# Mutating a minibinder against bacterial single-stranded DNA-binding protein

The target was bacterial single-stranded DNA-binding protein: MTMEKSINRVELRGNVGFDPRINSLEDGVQVMRLSLATNEAYKNKKGEWQEETVWHNIVAWAGKGMPEFSSIRKGNTLSVTGRIKPVQYQTKTGVERQTYEIVALSIKHHLPESFE

The starting minibinder was: GSEYSAYNVDIMFEGGMALVNVWPVDPKRLDLPSFIFTVSEDIAKKVIEHVKADPDLDPVELHDIVEELVEEANQ

Modelled complex:
């Protein structure tokens, strides 16, 4: 059965919160966990600008589309494309809940243009 | 339960707030939850006390504790 093409993509640009955690697996492949902050500005009902910061947990596997993971530091600005990966879990009392992570497809350092 | 992997708790204080990130130590366990949240500095200090007092505290229990602390602070 050919399903209509679905899209599961996010595009983020933001700042690294913690220095990333980087692990080398037994096969030599690196995996990185990264926290990224994005800011969203919006107008409230009084016409005043407000700001909201959203934190994202990102998982990335070394390979095509990825920088050297060790080059990433707290405060760096990154552009990320990825997909939403939900994670199901149960509370201690047995209540079903869901959280999510972002699985990166590409990560790039965002370098601002400085002509002034 | 006690079947959860060991996990990391990272805490960063900035501007009277704290960023808390909880994730599995084993990077292959993508089936396990991770949590990232911002709390007041006072709540973060209590989180540190809970983590120190119970080294077997799992991330779901920690998240529940944080929700209770936030609820108490809002009263």
């Amino acid at each position: 059965m050919t399903m209509e093409k679905s899209i599961n993509r996010v595009e983020l640009r933001g700042n690294v919160g913690f220095d990333p955690r980087i692990n080398s697996l037994e096969d030599g492949v690196q995996v990185m966990r990264l926290s990224l902050a994005t800011n969203e500005a919006y107008k409230n009902k009084k016409g005043e600008w407000q700001e909201e910061t959203v934190w994202h947990n990102i998982v990335a596997w070394a390979g095509k589309g990825m920088p050297e993971f060790s080059s990433i530091r707290k405060g760096n600005t990154l552009s990320v494309t990825g997909r939403i990966k939900p994670v199901q879990y149960q509370t201690k009392t047995g209540v079903e809940r869901q959280t999510y992570e972002i699985v990166a497809l590409s990560i790039k350092h965002h370098l601002p243009e400085s002509f002034e | 339960g006690s079947e959860y992997s060991a996990y990391n708790v990272d805490i960063m204080f900035e501007g009277g707030m704290a960023l808390v990130n909880v994730w599995p130590v084993d990077p292959k366990r993508l089936d396990l939850p991770s949590f990232i949240f911002t709390v007041s500095e006072d709540i973060a200090k209590k989180v540190i006390e809970h983590v120190k007092a119970d080294p077997d505290l799992d991330p779901v229990e920690l998240h529940d504790i944080v929700e209770e602390l936030v609820e108490e602070a809002n009263q």

Every structure and binding outcome here was predicted by computation, and none was measured.

1. The first candidate carried Tyr7Lys/Val66Ile, in a loop and the second helix of the binder, where neither original residue had a steady target contact. What the pair did to predicted binding was improve it greatly, and it became the baseline. The backbones of binder Lys7 and Ala6 now hydrogen-bonded to target Arg21, and binder Glu3 formed a salt bridge with target Lys74, although hydrogen bonds to target Asn57 were lost. Ile66 made no steady contact. A better-seated N-terminal segment may explain the gain, but neither mutation was tested alone.

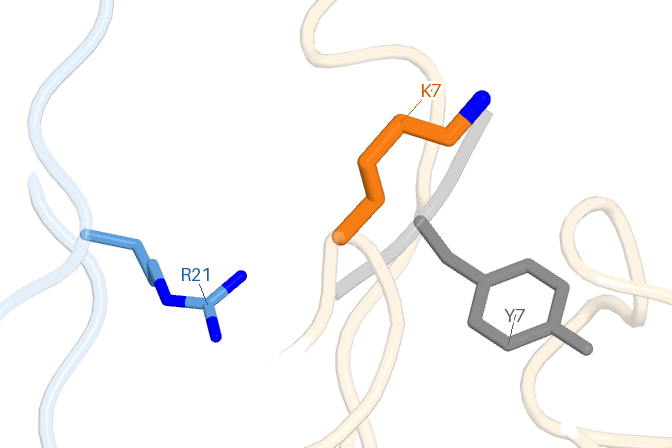
Tyr7Lys beside target Arg21, with the old binder laid onto the new pose, the old side chain gray, the new one orange and the target blue. In every panel, a dashed line is a polar contact in that particular model; the text follows the consensus of the predictions, so the two can differ.

2. Ile11Val/Trp23Lys changed a strand residue that grazed target Phe18 and a loop tryptophan that lay against target Arg21, Arg33 and Leu34. With these mutations made, predicted binding fell steeply, and the baseline stood. The binder could no longer be placed on the target with confidence. Plausibly, a positive lysine was a poor substitute for a broad aromatic ring beside arginines, though the smaller Val11 may also have mattered.

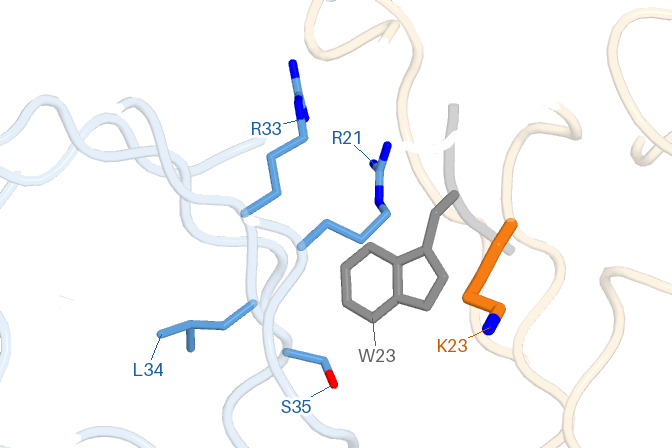
Trp23Lys with target Arg21, Arg33, Leu34 and Ser35.

3. Pro33Ala/Asp64Lys replaced a loop proline resting on target Val87 and Thr99 and a helix aspartate at the edge of target Thr91 and Lys92. In the model, the pair appeared to leave the binder much worse at binding. Binder Ala33 kept only target Val87, while Lys64 settled against target Thr91 and Lys92. Losing the proline ring may have loosened the loop, and the neighboring lysines may have repelled each other.

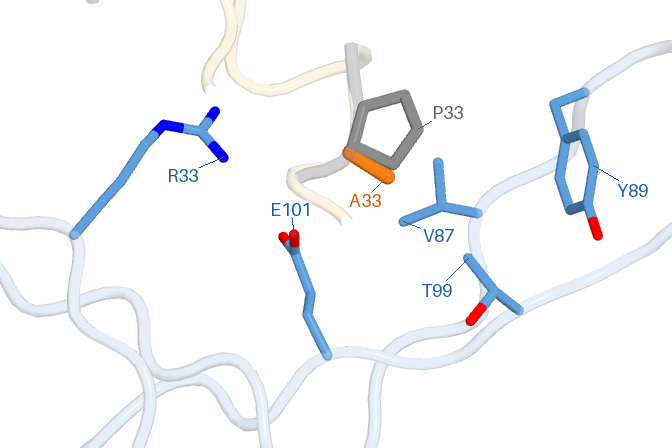
Pro33Ala among target Val87, Tyr89 and Thr99.

4. Lys7Tyr/Glu67Trp restored the original tyrosine where the binder's backbone bonded to target Arg21, and replaced a helix glutamate that brushed target Arg97. Checked in silico, it looked like a large downgrade. Binder Trp67 lay against target Arg97, but the backbone bonds from positions 6 and 7 vanished, as did the Glu3 salt bridge. This supported the idea that Lys7 helped seat the N-terminal segment, without ruling out a cost from Trp67.

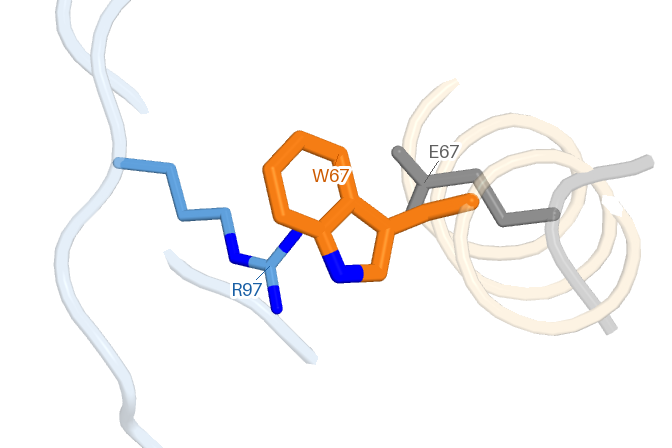
Glu67Trp beside target Arg97.

5. Asp64Gln/Glu68Asp altered the binder's second helix, where Asp64 lightly touched target Thr91 and Lys92 and Glu68 had no steady partner. Predicted binding was essentially preserved, and the baseline was kept. Gln64 skimmed target Thr91, and Asp68 remained unengaged. These positions seemed peripheral enough to accept mild polar changes.

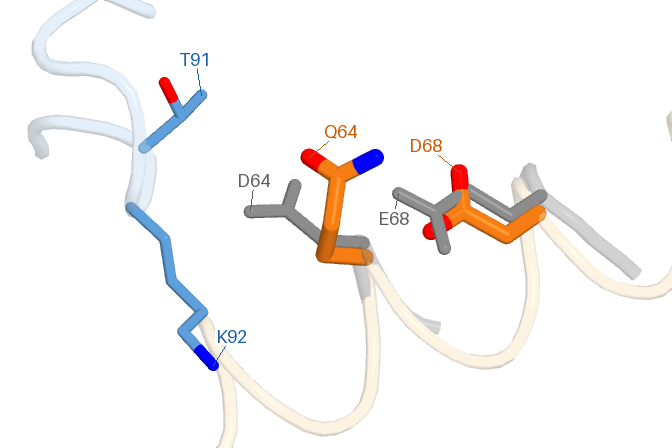
Asp64Gln/Glu68Asp with target Thr91 and Lys92.

6. Phe35Val/Val60His changed a fourth-strand residue lying on target Tyr89 and Thr99 and a helix residue that also met that tyrosine. Its computed effect, relative to the baseline, was to reduce binding sharply. Val35 retained only target Tyr89, and His60 shifted to target Lys92. Binder His63 gained packing and a hydrogen bond with target Tyr89, which apparently could not compensate for thinner hydrophobic cover around the ring.

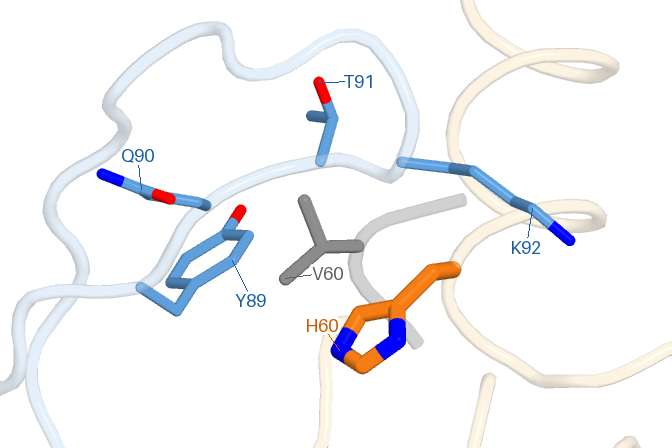
Val60His near target Tyr89, Gln90, Thr91 and Lys92.

7. Phe37Val/Thr38Glu changed neighbors in the binder's fourth strand, neither in steady contact with the target. When both were made, predicted binding went up, and this candidate became the baseline. The new side chains had no steady target contacts either, but nearby binder Ile36 gained packing against target Ser35. A small adjustment of the strand was a possible cause, though the contacts did not reveal which mutation helped.

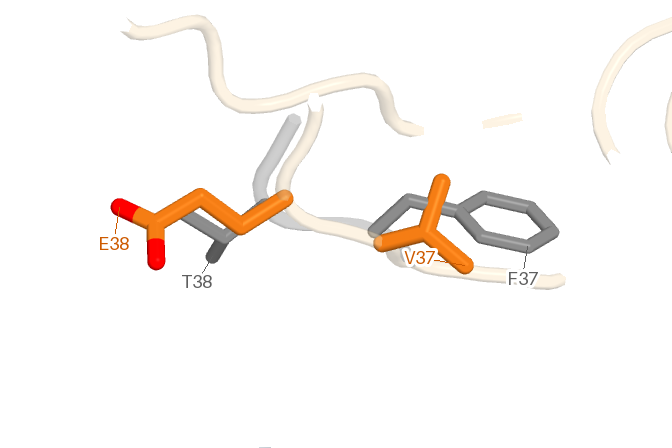
Phe37Val/Thr38Glu, with no target residue close enough to be drawn.

8. Ala6Gln/Asp10Gln changed strand residues that both held target Arg21, Ala6 through its backbone and Asp10 through a salt bridge. Asp10 also lay against target Phe18. The modelled binder came out far worse at binding. Gln10 kept its packing, but the links to target Arg21 from binder positions 6, 7 and 10 disappeared, and Trp23 lost some packing. Removing the negative charge probably helped unravel this network, although Gln6 could have contributed.

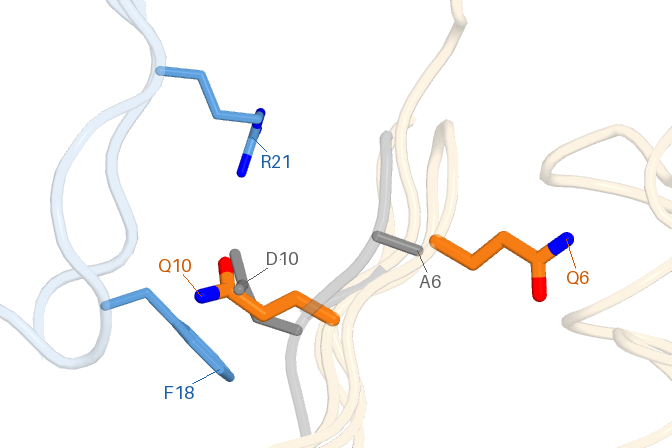
Ala6Gln/Asp10Gln with target Phe18 and Arg21.

9. Asn21Gln/Val37Phe lengthened a third-strand residue that touched target Phe18 and hydrogen-bonded to target Ser35, and restored phenylalanine at a position without steady target contact. On computational inspection, this looked like a downgrade. Binder Gln21 kept the same partners, so the contacts did not explain the loss. The longer amide may have fitted less comfortably, or Phe37 may have undone the earlier gain.

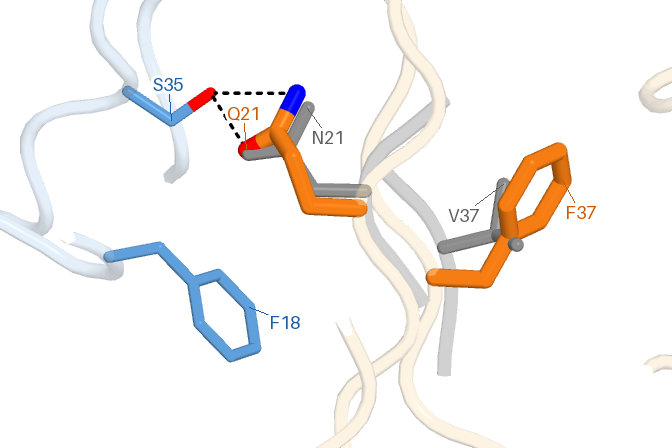
Asn21Gln/Val37Phe with target Phe18 and Ser35.

10. Ala6Pro/Ile36Leu replaced the alanine whose backbone bonded to target Arg21 and a fourth-strand isoleucine nestled against target Ser35 and Trp55. Predicted binding was severely impaired. Pro6 kept the bond, and Leu36 kept its partners while adding target Asn57. However, binder Leu32 and Ser34 lost their backbone bonds to target Arg33 and Asn57, respectively. Leucine's different branching may have displaced that loop, though strain from Pro6 was also possible.

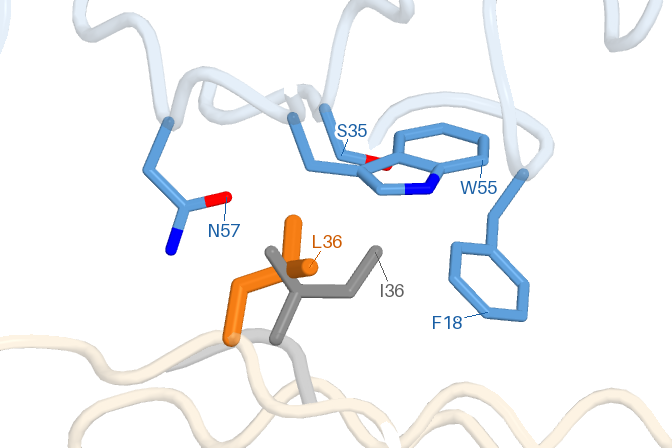
Ile36Leu among target Phe18, Ser35, Trp55 and Asn57.

11. Pro27Tyr/Ile36Gln exchanged a loop proline touching target Asn23 and the same isoleucine on target Ser35 and Trp55. What this did to expected binding was reduce it greatly. Binder Tyr27 moved to target Leu25, while Gln36 kept its packing partners and hydrogen-bonded to target Ser35 and Asn57. Those bonds may not have repaid the cost of burying an amide. Both replacements of Ile36 were consistent with a preference for isoleucine's shape, but neither isolated it.

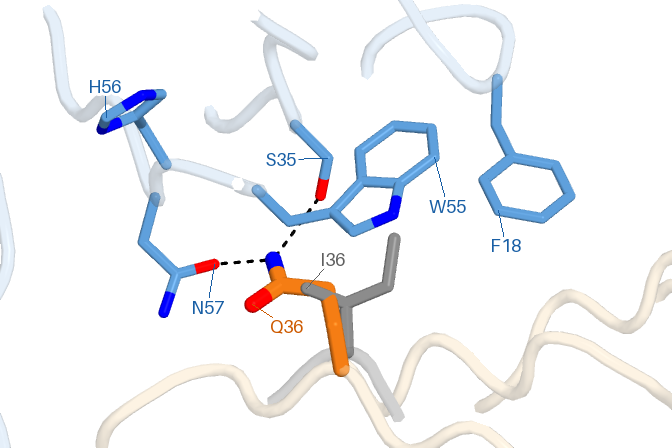
Ile36Gln with target Ser35, Trp55 and Asn57.

12. Glu3Leu/Met12Gln replaced a first-strand glutamate paired with target Lys74 and a second-strand methionine resting on target Phe18. With this pair in place, predicted binding stayed put, as did the baseline. Both new residues lay against target Phe18, and Gln12 hydrogen-bonded to target Lys74. The positions seemed to have traded roles, with Leu3 supplying hydrophobic surface and Gln12 the polar partner.

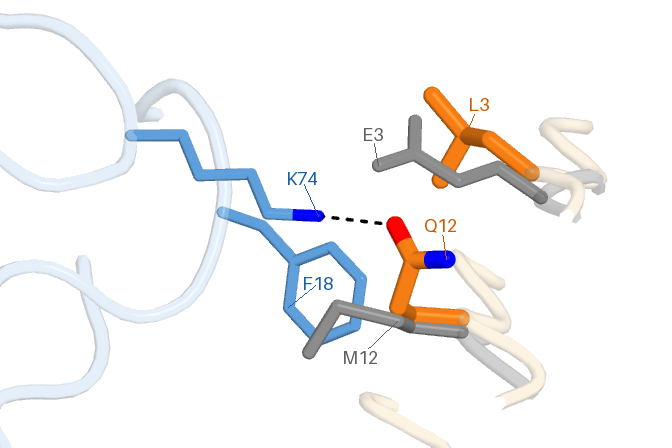
Glu3Leu/Met12Gln with target Phe18 and Lys74.

13. Val9Asp/Leu32Lys put charges at a strand position that grazed target Arg21 and a loop position whose backbone bonded to target Arg33. In the model, the binder appeared much worse at binding. No reliable bound arrangement emerged, so new contacts could not be read. The original hydrophobic side chains may have supported the binder's own fold and loop shape.

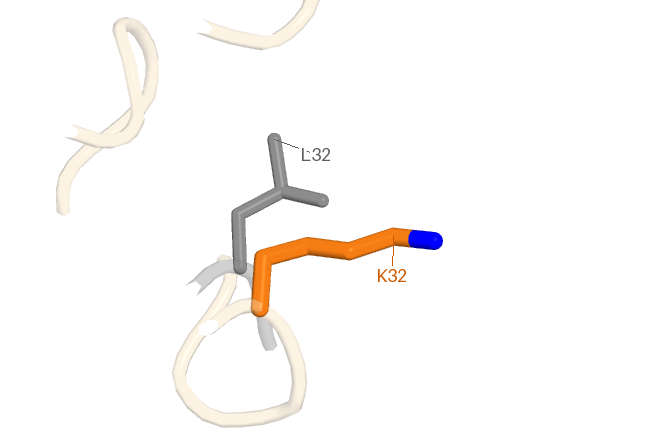
Leu32Lys, with no target residue near enough to be shown.

14. Glu3Val/Trp23Tyr changed the salt-bridge partner of target Lys74 and the ring lying on target Arg21, Arg33 and Leu34. Checked by computation, it looked like a step down. Val3 reached target Phe18, and Tyr23 kept the arginines but lost target Leu34. Binder Pro24 and Leu32 also let go of target Arg33, although hydrogen bonds formed elsewhere. The smaller ring probably filled the site less fully, with any cost from Val3 unresolved.

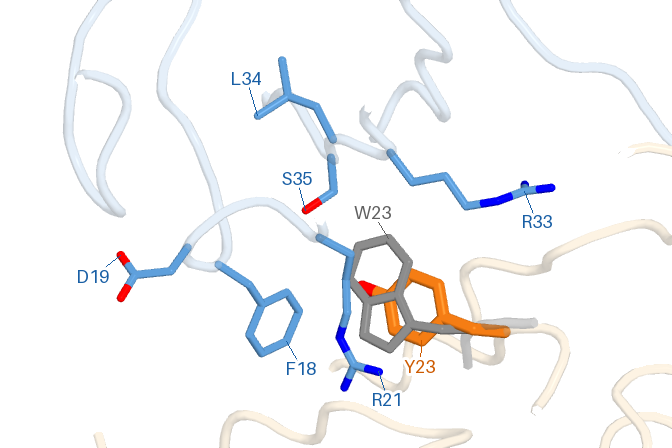
Trp23Tyr among target Arg21, Arg33 and Leu34.

15. Ala6Thr/Asn21Glu altered the alanine bonded to target Arg21 and the asparagine that met target Phe18 and Ser35. Binding under these mutations was predicted to be impaired. Both new residues kept those interactions, and binder Ile36 added packing on target Phe18, so the contacts offered no clear explanation. As with glutamine earlier, the extra length at binder position 21 may have been unwelcome.

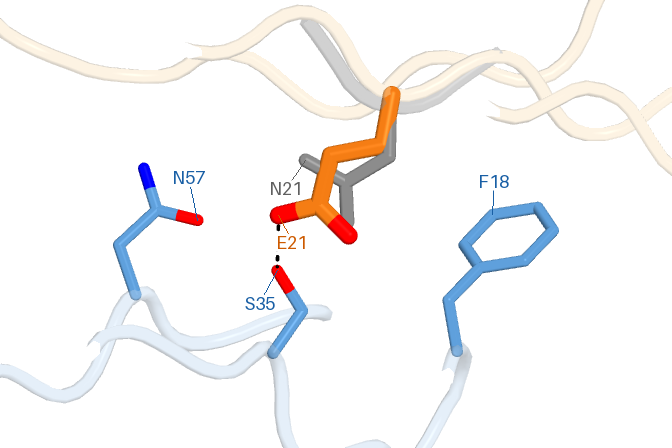
Asn21Glu with target Phe18, Ser35 and Asn57.

16. Glu3Gln/Glu67Leu neutralized binder glutamates that, in this baseline, formed salt bridges with target Lys74 and Arg97, respectively. What it did to predicted binding was essentially nothing, and the baseline remained. The new residues only brushed those partners, and binder Asp64 lost a hydrogen bond to the backbone of target Lys92. These salt bridges probably added little, as is common where water competes for charged groups.

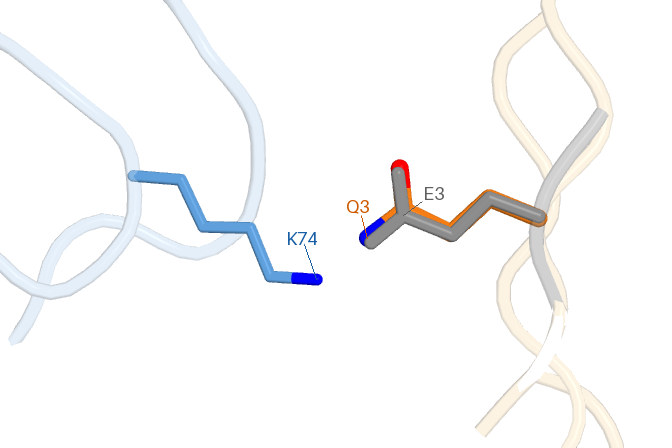
Glu3Gln beside target Lys74.

17. Trp23Asp/His63Phe replaced the tryptophan on target Arg21, Arg33 and Leu34 and a helix histidine in glancing contact with target Tyr89. Once these were made, computed binding went down. Asp23 touched the arginines and formed a salt bridge with target Arg21, while Phe63 stayed marginal. Contact with target Leu34 was lost, along with links to target Ser35 and the backbone bond from binder Leu32. A complementary charge apparently could not replace the ring's broad surface.

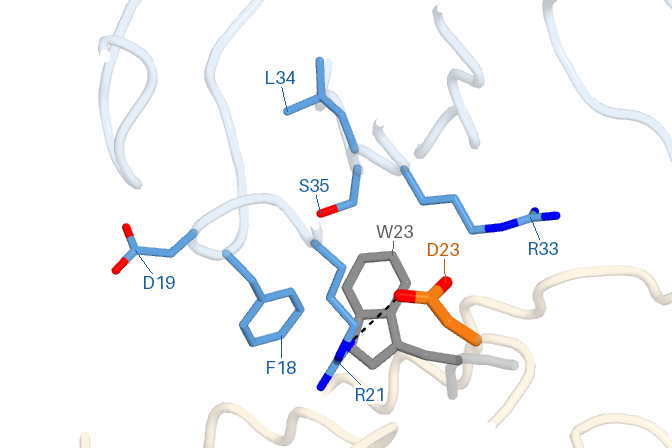
Trp23Asp with target Arg21, Arg33, Leu34 and Ser35.

The best predicted design was candidate 7, which carried Tyr7Lys/Phe37Val/Thr38Glu/Val66Ile and was computed to bind far better than the start: GSEYSAKNVDIMFEGGMALVNVWPVDPKRLDLPSFIVEVSEDIAKKVIEHVKADPDLDPVELHDIIEELVEEANQ

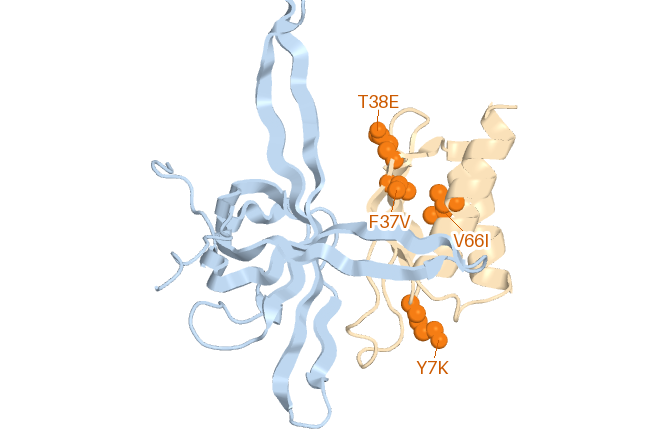
The whole final complex, with the target pale blue, the binder pale orange and the side chains that differ from the start as orange spheres.

Because mutations came in pairs, the preferences of single positions remained inferences. The predictions favored a binder that surrounded target Arg21 with backbone hydrogen bonds from positions 6 and 7, an aspartate at 10 and a tryptophan at 23, whose ring also reached target Arg33 and Leu34. The best design had alanine at 6 and lysine at 7. Binder Met12, Leu19 and a short amide at 21 covered target Phe18, while the branched, hydrophobic Ile36 fitted against target Ser35 and Trp55. Nonpolar Pro33, Phe35 and Val60 on the binder covered the patch around target Tyr89. Binder Val37 and Glu38 were favored together, apparently acting indirectly.

The predictions tolerated some changes at binder positions 3, 12, 64, 67 and 68, including the loss of outlying salt bridges. They disfavored candidates that shrank binder Trp23 or Phe35, reshaped Ile36, replaced Pro27 or Pro33, neutralized Asp10, lengthened Asn21, put lysine at 64, or charged Val9 and Leu32. New contacts generally did not rescue a candidate that had disturbed the central packing or the backbone hydrogen bonds.